# Single mutations in a minibinder against an Hpt domain-containing protein from Clostridia

The target was an Hpt domain-containing protein from Clostridia.

Target sequence: MEKETMLSLERLGVDTESALARFMNNGALYEKFLRRFVQDQNYAALTEAVREGRVQDAFAAAHTLKGVSANLSLTRLTESVSEVVEALRAGDLEAARALMPAVEEAYREITAFLRELPA

Starting design, a minibinder: MSRAERLFELIKKILEPMDLSSKEFLREAVKLIVESQGIEISDEEFDKIFEKALEWYRKQGRID

Folding the sequences together gives this model.
Amino acid sequence: MEKETMLSLERLGVDTESALARFMNNGALYEKFLRRFVQDQNYAALTEAVREGRVQDAFAAAHTLKGVSANLSLTRLTESVSEVVEALRAGDLEAARALMPAVEEAYREITAFLRELPA
Amino acid sequence: MSRAERLFELIKKILEPMDLSSKEFLREAVKLIVESQGIEISDEEFDKIFEKALEWYRKQGRID
């Protein structure tokens, strides 16, 4: 993984030290998981379920998205979606809807960066 | 140690701290770990490694 990529991830709030430790200091492996994340469907599933008022489906998608983002040390996304998970656990769809803009911002920020990484 | 044994030990080490509640995540994670080793494996060999990993984590209650 290039030094500039690491610095950019850190500017986006990614805990790269924690991630590298988890991936056995293998930056190439960590980068493979990051690139795969762009294709993860849980954010889309979450937004659709929240829009349609499907609380249980929204909870499942949010919970999985939290786990995946935490595995990759995407701290901003993990923290924002964790709040949505707790609102949905309580069955509070309106609170979840109010929290979604922060999730959208964190998600778009990291995925826009990852999509532009050279192959 | 055989290639299969080395791969399985590596998979366990990398995935130990991870949230593995999704079979789909596990499958992709195993695929990426195998690819990171630069190894060409058949679909049959991959399926065996994946099923072994899936069984291992199911026994530990870490995946459905």

All structures and binding effects described here were computed, not measured, and any of them could be wrong.

## Trial 1: S36G

S36G came out behind the starting design in the prediction, by a plain margin, so the starting design remained the current lead. Ser36 sat in the binder's second helix, at the margin of the interface, where it only brushed the target's Leu29 and Lys32. Gly36 kept a faint touch on Lys32 and lost the one on Leu29. With so little contact at stake, the drop may owe more to the helix than to the interface, since glycine is generally less favorable than serine within a helix.

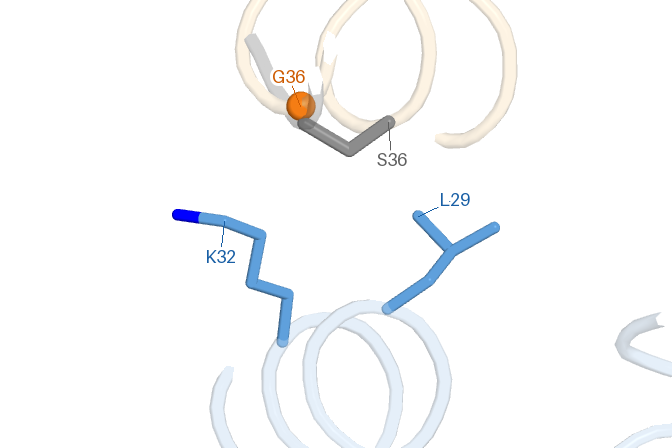
Close-up of S36G, with the old side chain in gray, the new one in orange, and the target's Leu29 and Lys32 in blue. The close-ups each come from a single predicted structure, whose polar contacts are dashed; the text goes by what most predictions agree on, which may be fewer bonds.

## Trial 2: L32G

L32G fell far behind in the prediction, and the starting design was kept. Leu32, in the second helix, lay against three target residues: Lys32, Phe33 and Arg36. It offered a broad oily surface to the ring of Phe33 and to the carbon chains of the two basic residues. Glycine has no side chain to replace any of that, and the variant was left without a dependable modelled placement on the target. The loss of this hydrophobic bulk probably accounts for much of the fall.

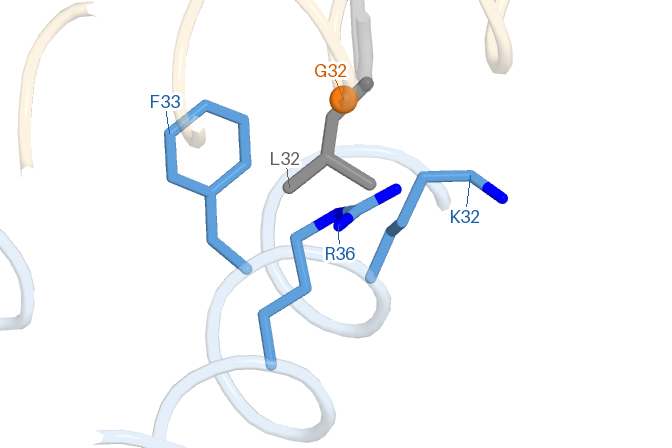
Close-up of L32G, with the target's Lys32, Phe33 and Arg36.

## Trial 3: I14Q

I14Q also came out far behind in the prediction, leaving the starting design in front. Ile14, on the binder's first helix, rested against the target's Met24 and Leu29, a small and wholly nonpolar contact. Glutamine is similar in length but ends in a polar amide, which neither of those two neighbors can satisfy with its side chain. No reliable placement was predicted for the variant. The likely reason is polarity: an amide would have to give up water to sit against methionine and leucine.

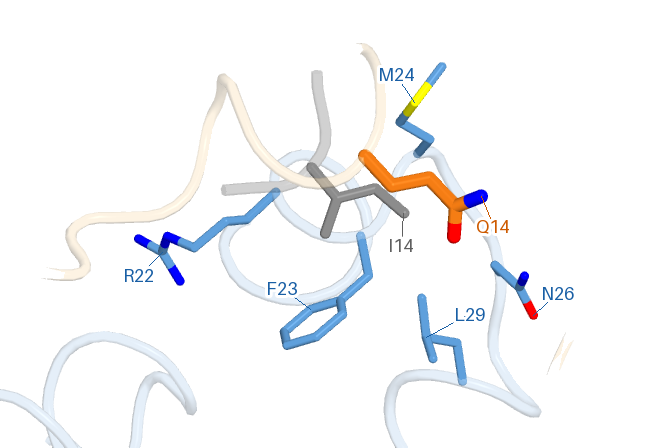
Close-up of I14Q, with the target's Arg22, Phe23, Met24, Asn26 and Leu29.

## Trial 4: I33M

I33M was predicted to bind less well than the starting design, a plain step behind, and it was not carried forward. Ile33, in the second helix, had been in contact with the target's Phe33. Met33 reached Leu29 instead and gave up the phenylalanine, while the binder's Ile14 picked up a contact with the target's Phe23. Methionine is hydrophobic too, so the character of the site was preserved. Its longer, more flexible chain may simply have filled the space less well than the compact, branched isoleucine.

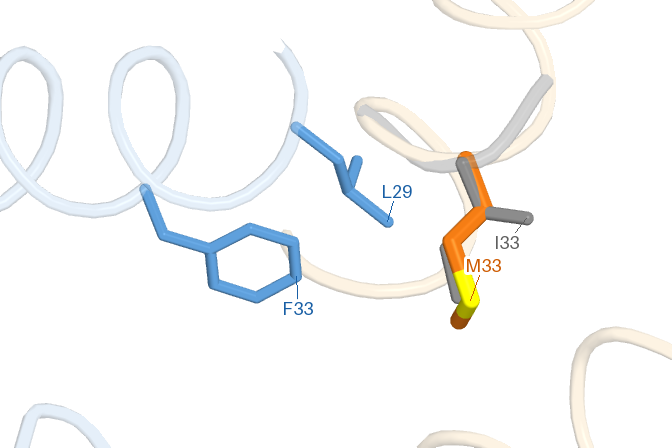
Close-up of I33M, with the target's Leu29 and Phe33.

## Trial 5: F25Q

F25Q came out behind in the prediction, again by a plain margin, and the starting design stayed the current lead. Phe25, near the start of the second helix, had its ring against the target's Val68 and Asn71. Gln25 made only light contact with Thr64 and Val68. Changes spread to neighboring positions: the binder's Met18 gained Phe33 and its Ser36 gained Leu29, but Asp19 lost Gly67 and Leu32 lost Lys32. The new contacts did not make up for the old ones in the prediction, plausibly because a polar amide is a weaker partner for Val68 than an aromatic ring.

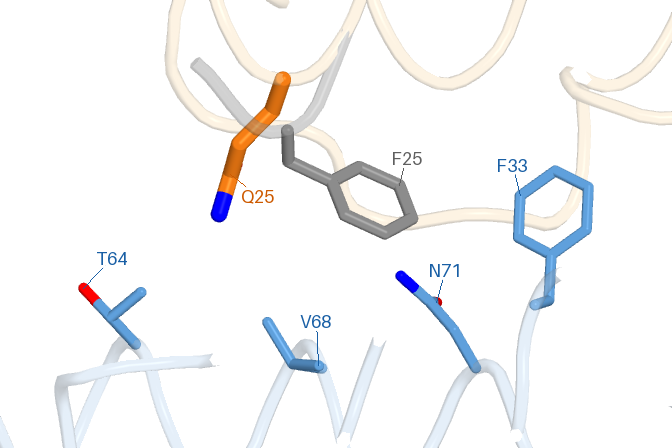
Close-up of F25Q, with the target's Phe33, Thr64, Val68 and Asn71.

## Trial 6: E28T

E28T came out ahead in the prediction, by a plain margin, and became the current lead. Glu28, in the second helix, had faced the target's Arg36 and formed a salt bridge with it. Thr28 is shorter and uncharged, so the salt bridge was gone, although the side chain still touched Arg36. On paper this was the loss of a favorable charge pair, and the contacts do not explain why the variant was preferred. What the trial does show is that, in the prediction, this salt bridge was not needed.

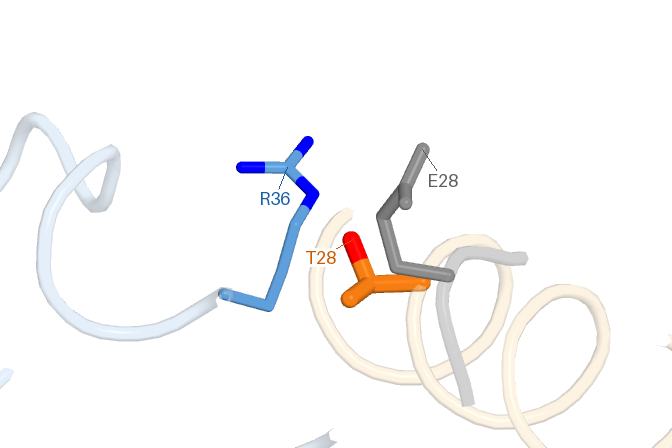
Close-up of E28T, with the target's Arg36.

## Trial 7: L32G

L32G, now made in the design carrying E28T, was far behind in the prediction once more, and the E28T design remained the current lead. Leu32 still covered the target's Lys32, Phe33 and Arg36, and glycine again left that surface bare, with no trustworthy placement for the variant. The change at the neighboring position 28 had not made Leu32 dispensable. The same inference holds as before: this site seems to depend on a sizable nonpolar side chain.

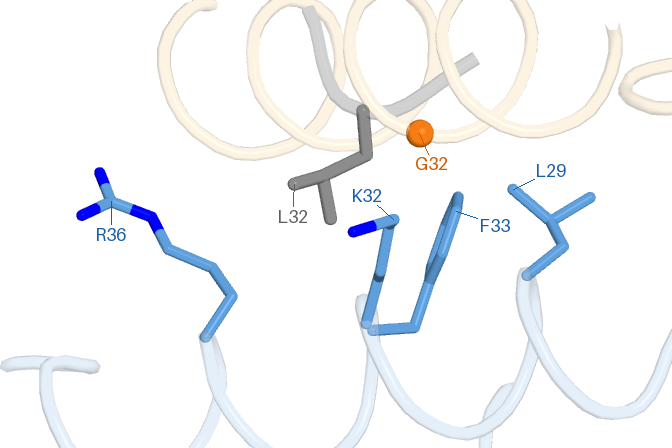
Close-up of L32G in the design carrying E28T, with the target's Leu29, Lys32, Phe33 and Arg36.

## Trial 8: I14M

I14M dropped far behind the current lead in the prediction and was set aside. Ile14 had touched the target's Met24 and Leu29; Met14 held on to Met24 but not Leu29. Elsewhere, the binder's Phe25 gained a contact with Val68, while Ile33 lost both Leu29 and Phe33. Unlike I14Q, this mutation kept the position hydrophobic, so polarity cannot be the reason here. The different shape of methionine, longer and unbranched, may have disturbed the fit around Leu29.

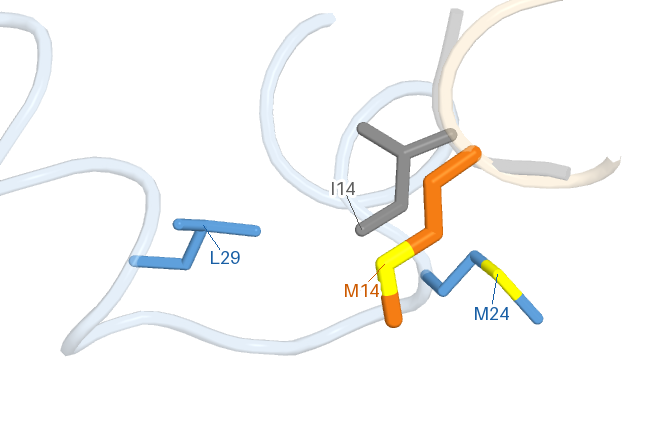
Close-up of I14M, with the target's Met24 and Leu29.

## Trial 9: L32E

L32E came out far behind in the prediction, and the E28T design was retained. Here the leucine that lay over the target's Lys32, Phe33 and Arg36 was replaced by a negatively charged side chain. Two of those three neighbors are positively charged, so glutamate might have been expected to find a partner. The prediction gave no sign of it, and the variant had no dependable placement. A charge beside the aromatic Phe33 probably cost more than any attraction to the basic residues could return.

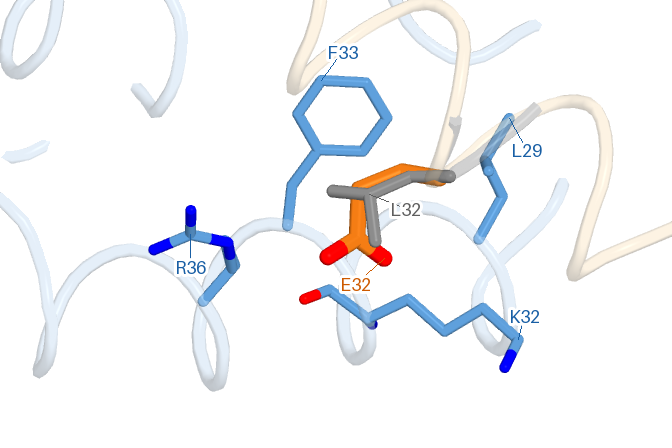
L32E laid onto the earlier design's pose, with the target's Leu29, Lys32, Phe33 and Arg36.

## Trial 10: D19L

D19L was another mutation that landed far behind in the prediction, so the current lead did not change. Asp19 sat in the loop between the first two helices, close against the target's Gly67, and its backbone hydrogen-bonded to Asn71. Leucine still has a backbone that could in principle make that bond, but its side chain is bulkier and uncharged. The variant was not placed with any confidence. An oily side chain may suit this polar loop position poorly.

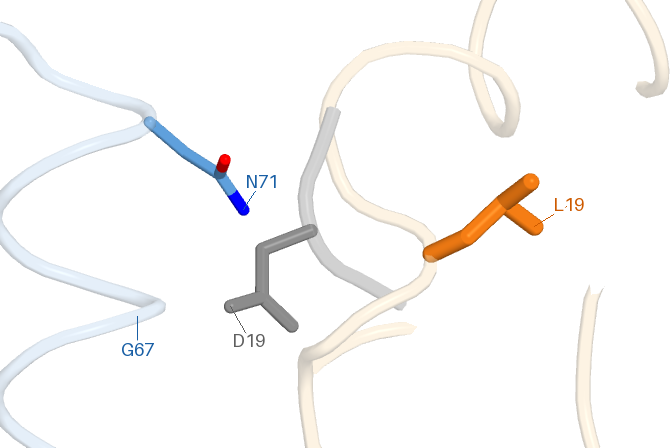
D19L laid onto the earlier design's pose, with the target's Gly67 and Asn71.

## Trial 11: I33Q

I33Q came out far behind the current lead in the prediction and was not kept. In the E28T design, Ile33 touched both Leu29 and Phe33 of the target, a nonpolar pair. Glutamine put an amide in that setting, and no convincing placement resulted. I33M, tried earlier in the starting design, had been only plainly behind. The backgrounds differed, so the comparison is loose, but it fits the idea that this position tolerates a change of shape better than a change to a polar side chain.

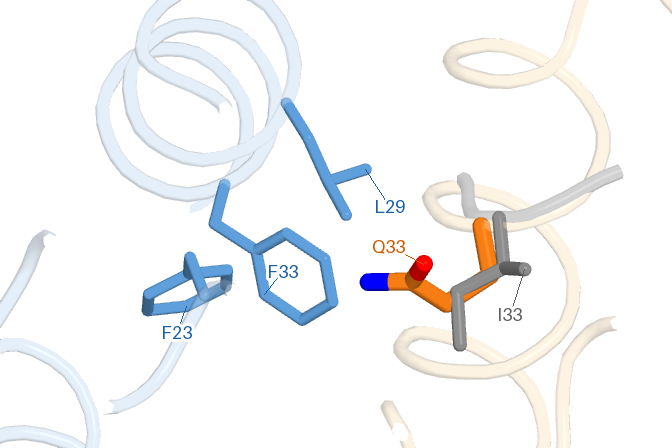
I33Q laid onto the earlier design's pose, with the target's Phe23, Leu29 and Phe33.

## Trial 12: L10Q

L10Q finished far behind in the prediction, leaving the E28T design in place. Leu10, on the first helix, had only a marginal contact with the target's Met24, yet its replacement by glutamine left the variant without a reliable placement. So slight a contact does not explain so large a fall. Leucine may matter here for something other than touching the target, but the contacts cannot show what.

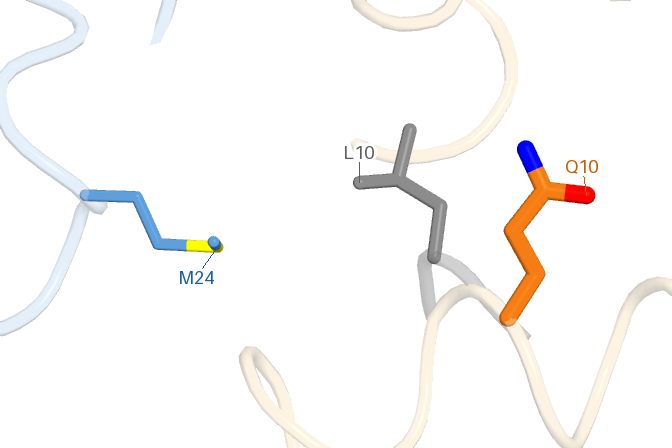
Close-up of L10Q, with the target's Met24.

## Trial 13: M18Y

M18Y was predicted to be far worse than the current lead and was dropped. Met18, in the loop after the first helix, reached three target residues, Arg22, Phe23 and Asn71, with a flexible, unbranched side chain. Tyrosine is large and rigid, and it carries a hydroxyl group. Although an aromatic ring can pair well with arginine or phenylalanine, no dependable placement emerged. The space that methionine threaded through was probably too confined for the bulkier ring.

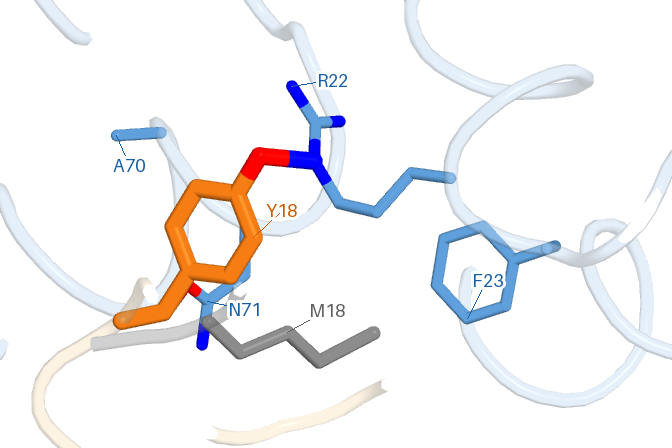
Close-up of M18Y, with the target's Arg22, Phe23, Ala70 and Asn71.

## Trial 14: A29V

A29V came out far behind in the prediction, and the current lead stood. Ala29, in the second helix, placed its single methyl group against the target's Phe33. Valine is just as nonpolar and only slightly larger, yet the variant lost its confident placement. Since the hydrophobic character was unchanged, the added size is the likelier cause, which would mean that the helix sits close to Phe33 at this point.

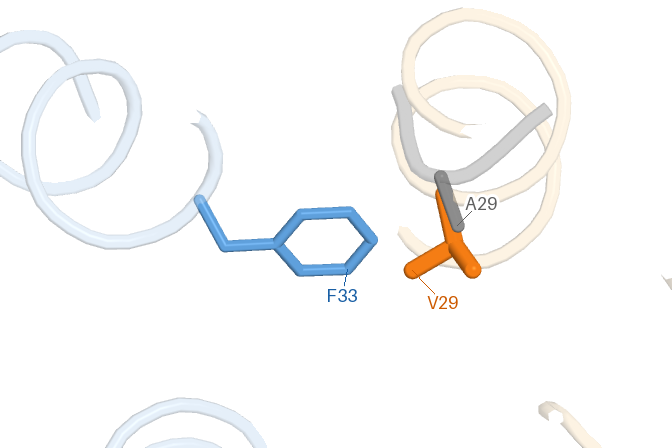
Close-up of A29V, with the target's Phe33.

## Trial 15: A29K

A29K met the same result, far behind in the prediction, and the E28T design was kept. Lysine exchanged the small methyl of Ala29 for a long, positively charged chain facing the target's Phe33. Again there was no placement to rely on. Size alone could account for this, as it could for valine, and the charge may have added to the problem.

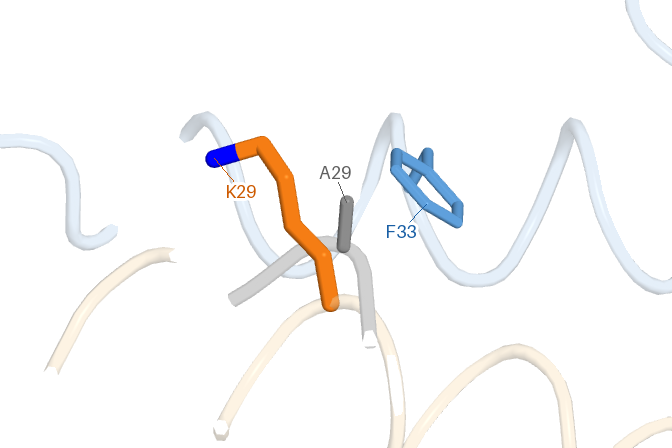
Close-up of A29K, with the target's Phe33.

## Trial 16: S22A

S22A came out far ahead in the prediction and took over as the current lead, now carrying both E28T and S22A. Ser22, in the loop just before the second helix, had made only slight contact with the target's Thr64. Ala22 settled against Gly67 and Val68, and the whole binder shifted on the target. In the new position, the binder's Asp19 formed a salt bridge with Lys66 and touched Ala70, and Ser21 met His63. Some contacts were given up: Lys13 with Met24, Met18 with Phe23, and Thr28 with Arg36. A small nonpolar side chain probably suits the surface of Gly67 and Val68 better than a hydroxyl, though the shift makes it hard to separate that effect from the contacts gained nearby.

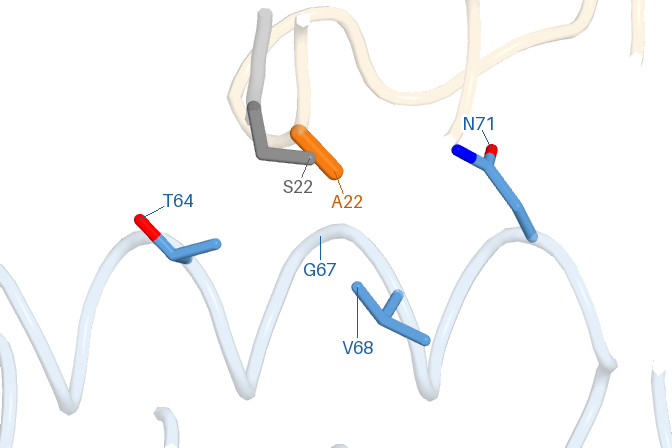
S22A with the old binder laid onto the new pose, showing the target's Thr64, Gly67, Val68 and Asn71.

## Trial 17: F25Q

F25Q, repeated in the new lead, came out far behind in the prediction, and the lead was unchanged. After the shift, Phe25 had become more deeply engaged, touching Phe33, Val68, Asn71 and Leu72 of the target. Gln25 contacted only Thr64, and the binder moved again. Lys13 regained Met24, Ile14 gained Leu29 and Met18 regained Phe23, but Met18 lost Arg22, and Asp19 lost both Gly67 and its salt bridge with Lys66. The likely reason is that glutamine could not replace the aromatic ring among so many nonpolar neighbors.

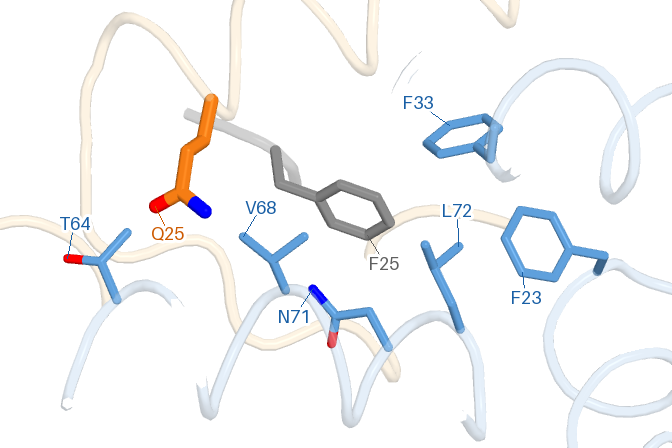
Close-up of F25Q in the design carrying E28T and S22A, with the target's Phe23, Phe33, Thr64, Val68, Asn71 and Leu72.

## Trial 18: S21R

S21R came out far behind in the prediction, and the design with E28T and S22A stayed in front. Ser21, in the loop, touched the target's His63 and hydrogen-bonded to both His63 and Lys66. Arg21 still lay against His63 and Lys66, but it brought a positive charge close to Lys66 and Arg89, and the salt bridge between the binder's Asp19 and Lys66 disappeared. Repulsion between like charges is the probable reason.

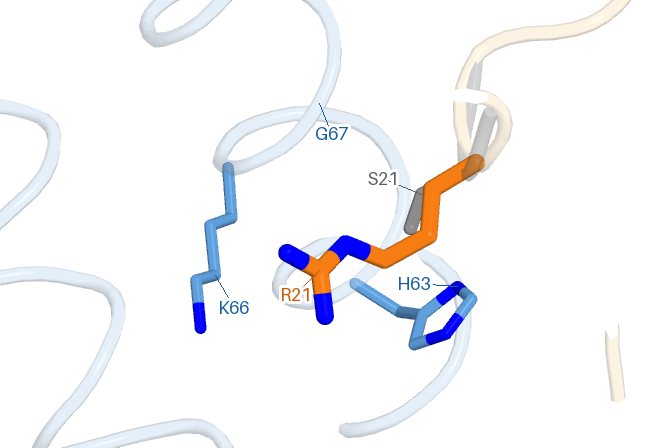
Close-up of S21R, with the target's His63, Lys66 and Gly67.

## The final design

The best design overall was the starting sequence with E28T and S22A, predicted to be far ahead of the start.

Final design: MSRAERLFELIKKILEPMDLSAKEFLRTAVKLIVESQGIEISDEEFDKIFEKALEWYRKQGRID

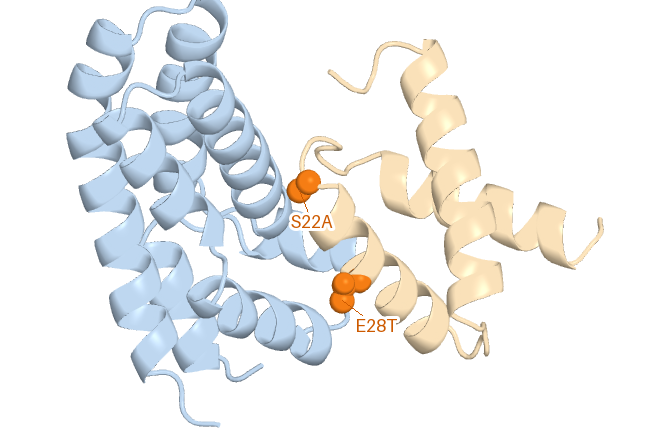
The whole final complex, with the target in pale blue, the binder in pale orange, and the side chains that differ from the start as orange spheres.

## What this target wants from a binder

The predictions favored a nonpolar helix face against the target's Phe23, Met24, Leu29 and Phe33. At position 32 of the binder, leucine was preferred: glycine failed twice and glutamate once, despite the basic residues nearby. Positions 14 and 33 favored isoleucine over both methionine and glutamine. Position 25 called for an aromatic phenylalanine, since glutamine fell behind in both backgrounds. Position 29 favored alanine, with valine and lysine both apparently too large beside Phe33.

The loop between the first two helices had different needs. A small nonpolar alanine at position 22 was strongly favored against Gly67 and Val68. Aspartate was preferred to leucine at position 19, where it could pair with Lys66 in the final design. Serine was preferred to arginine at position 21, close to the basic Lys66 and Arg89, and methionine to tyrosine at position 18.

Two results carry more doubt. Threonine was favored over glutamate at position 28 even though a salt bridge with Arg36 was lost, and leucine was favored at position 10 despite hardly meeting the target; the contacts explain neither. The final model also showed Asp64 of the binder paired with Arg89 and Pro17 bonded through its backbone to Arg22, but neither position was varied.

Overall, the predictions advise against polar or charged side chains on the nonpolar helix face, added bulk at position 29, and extra positive charge near Lys66 and Arg89.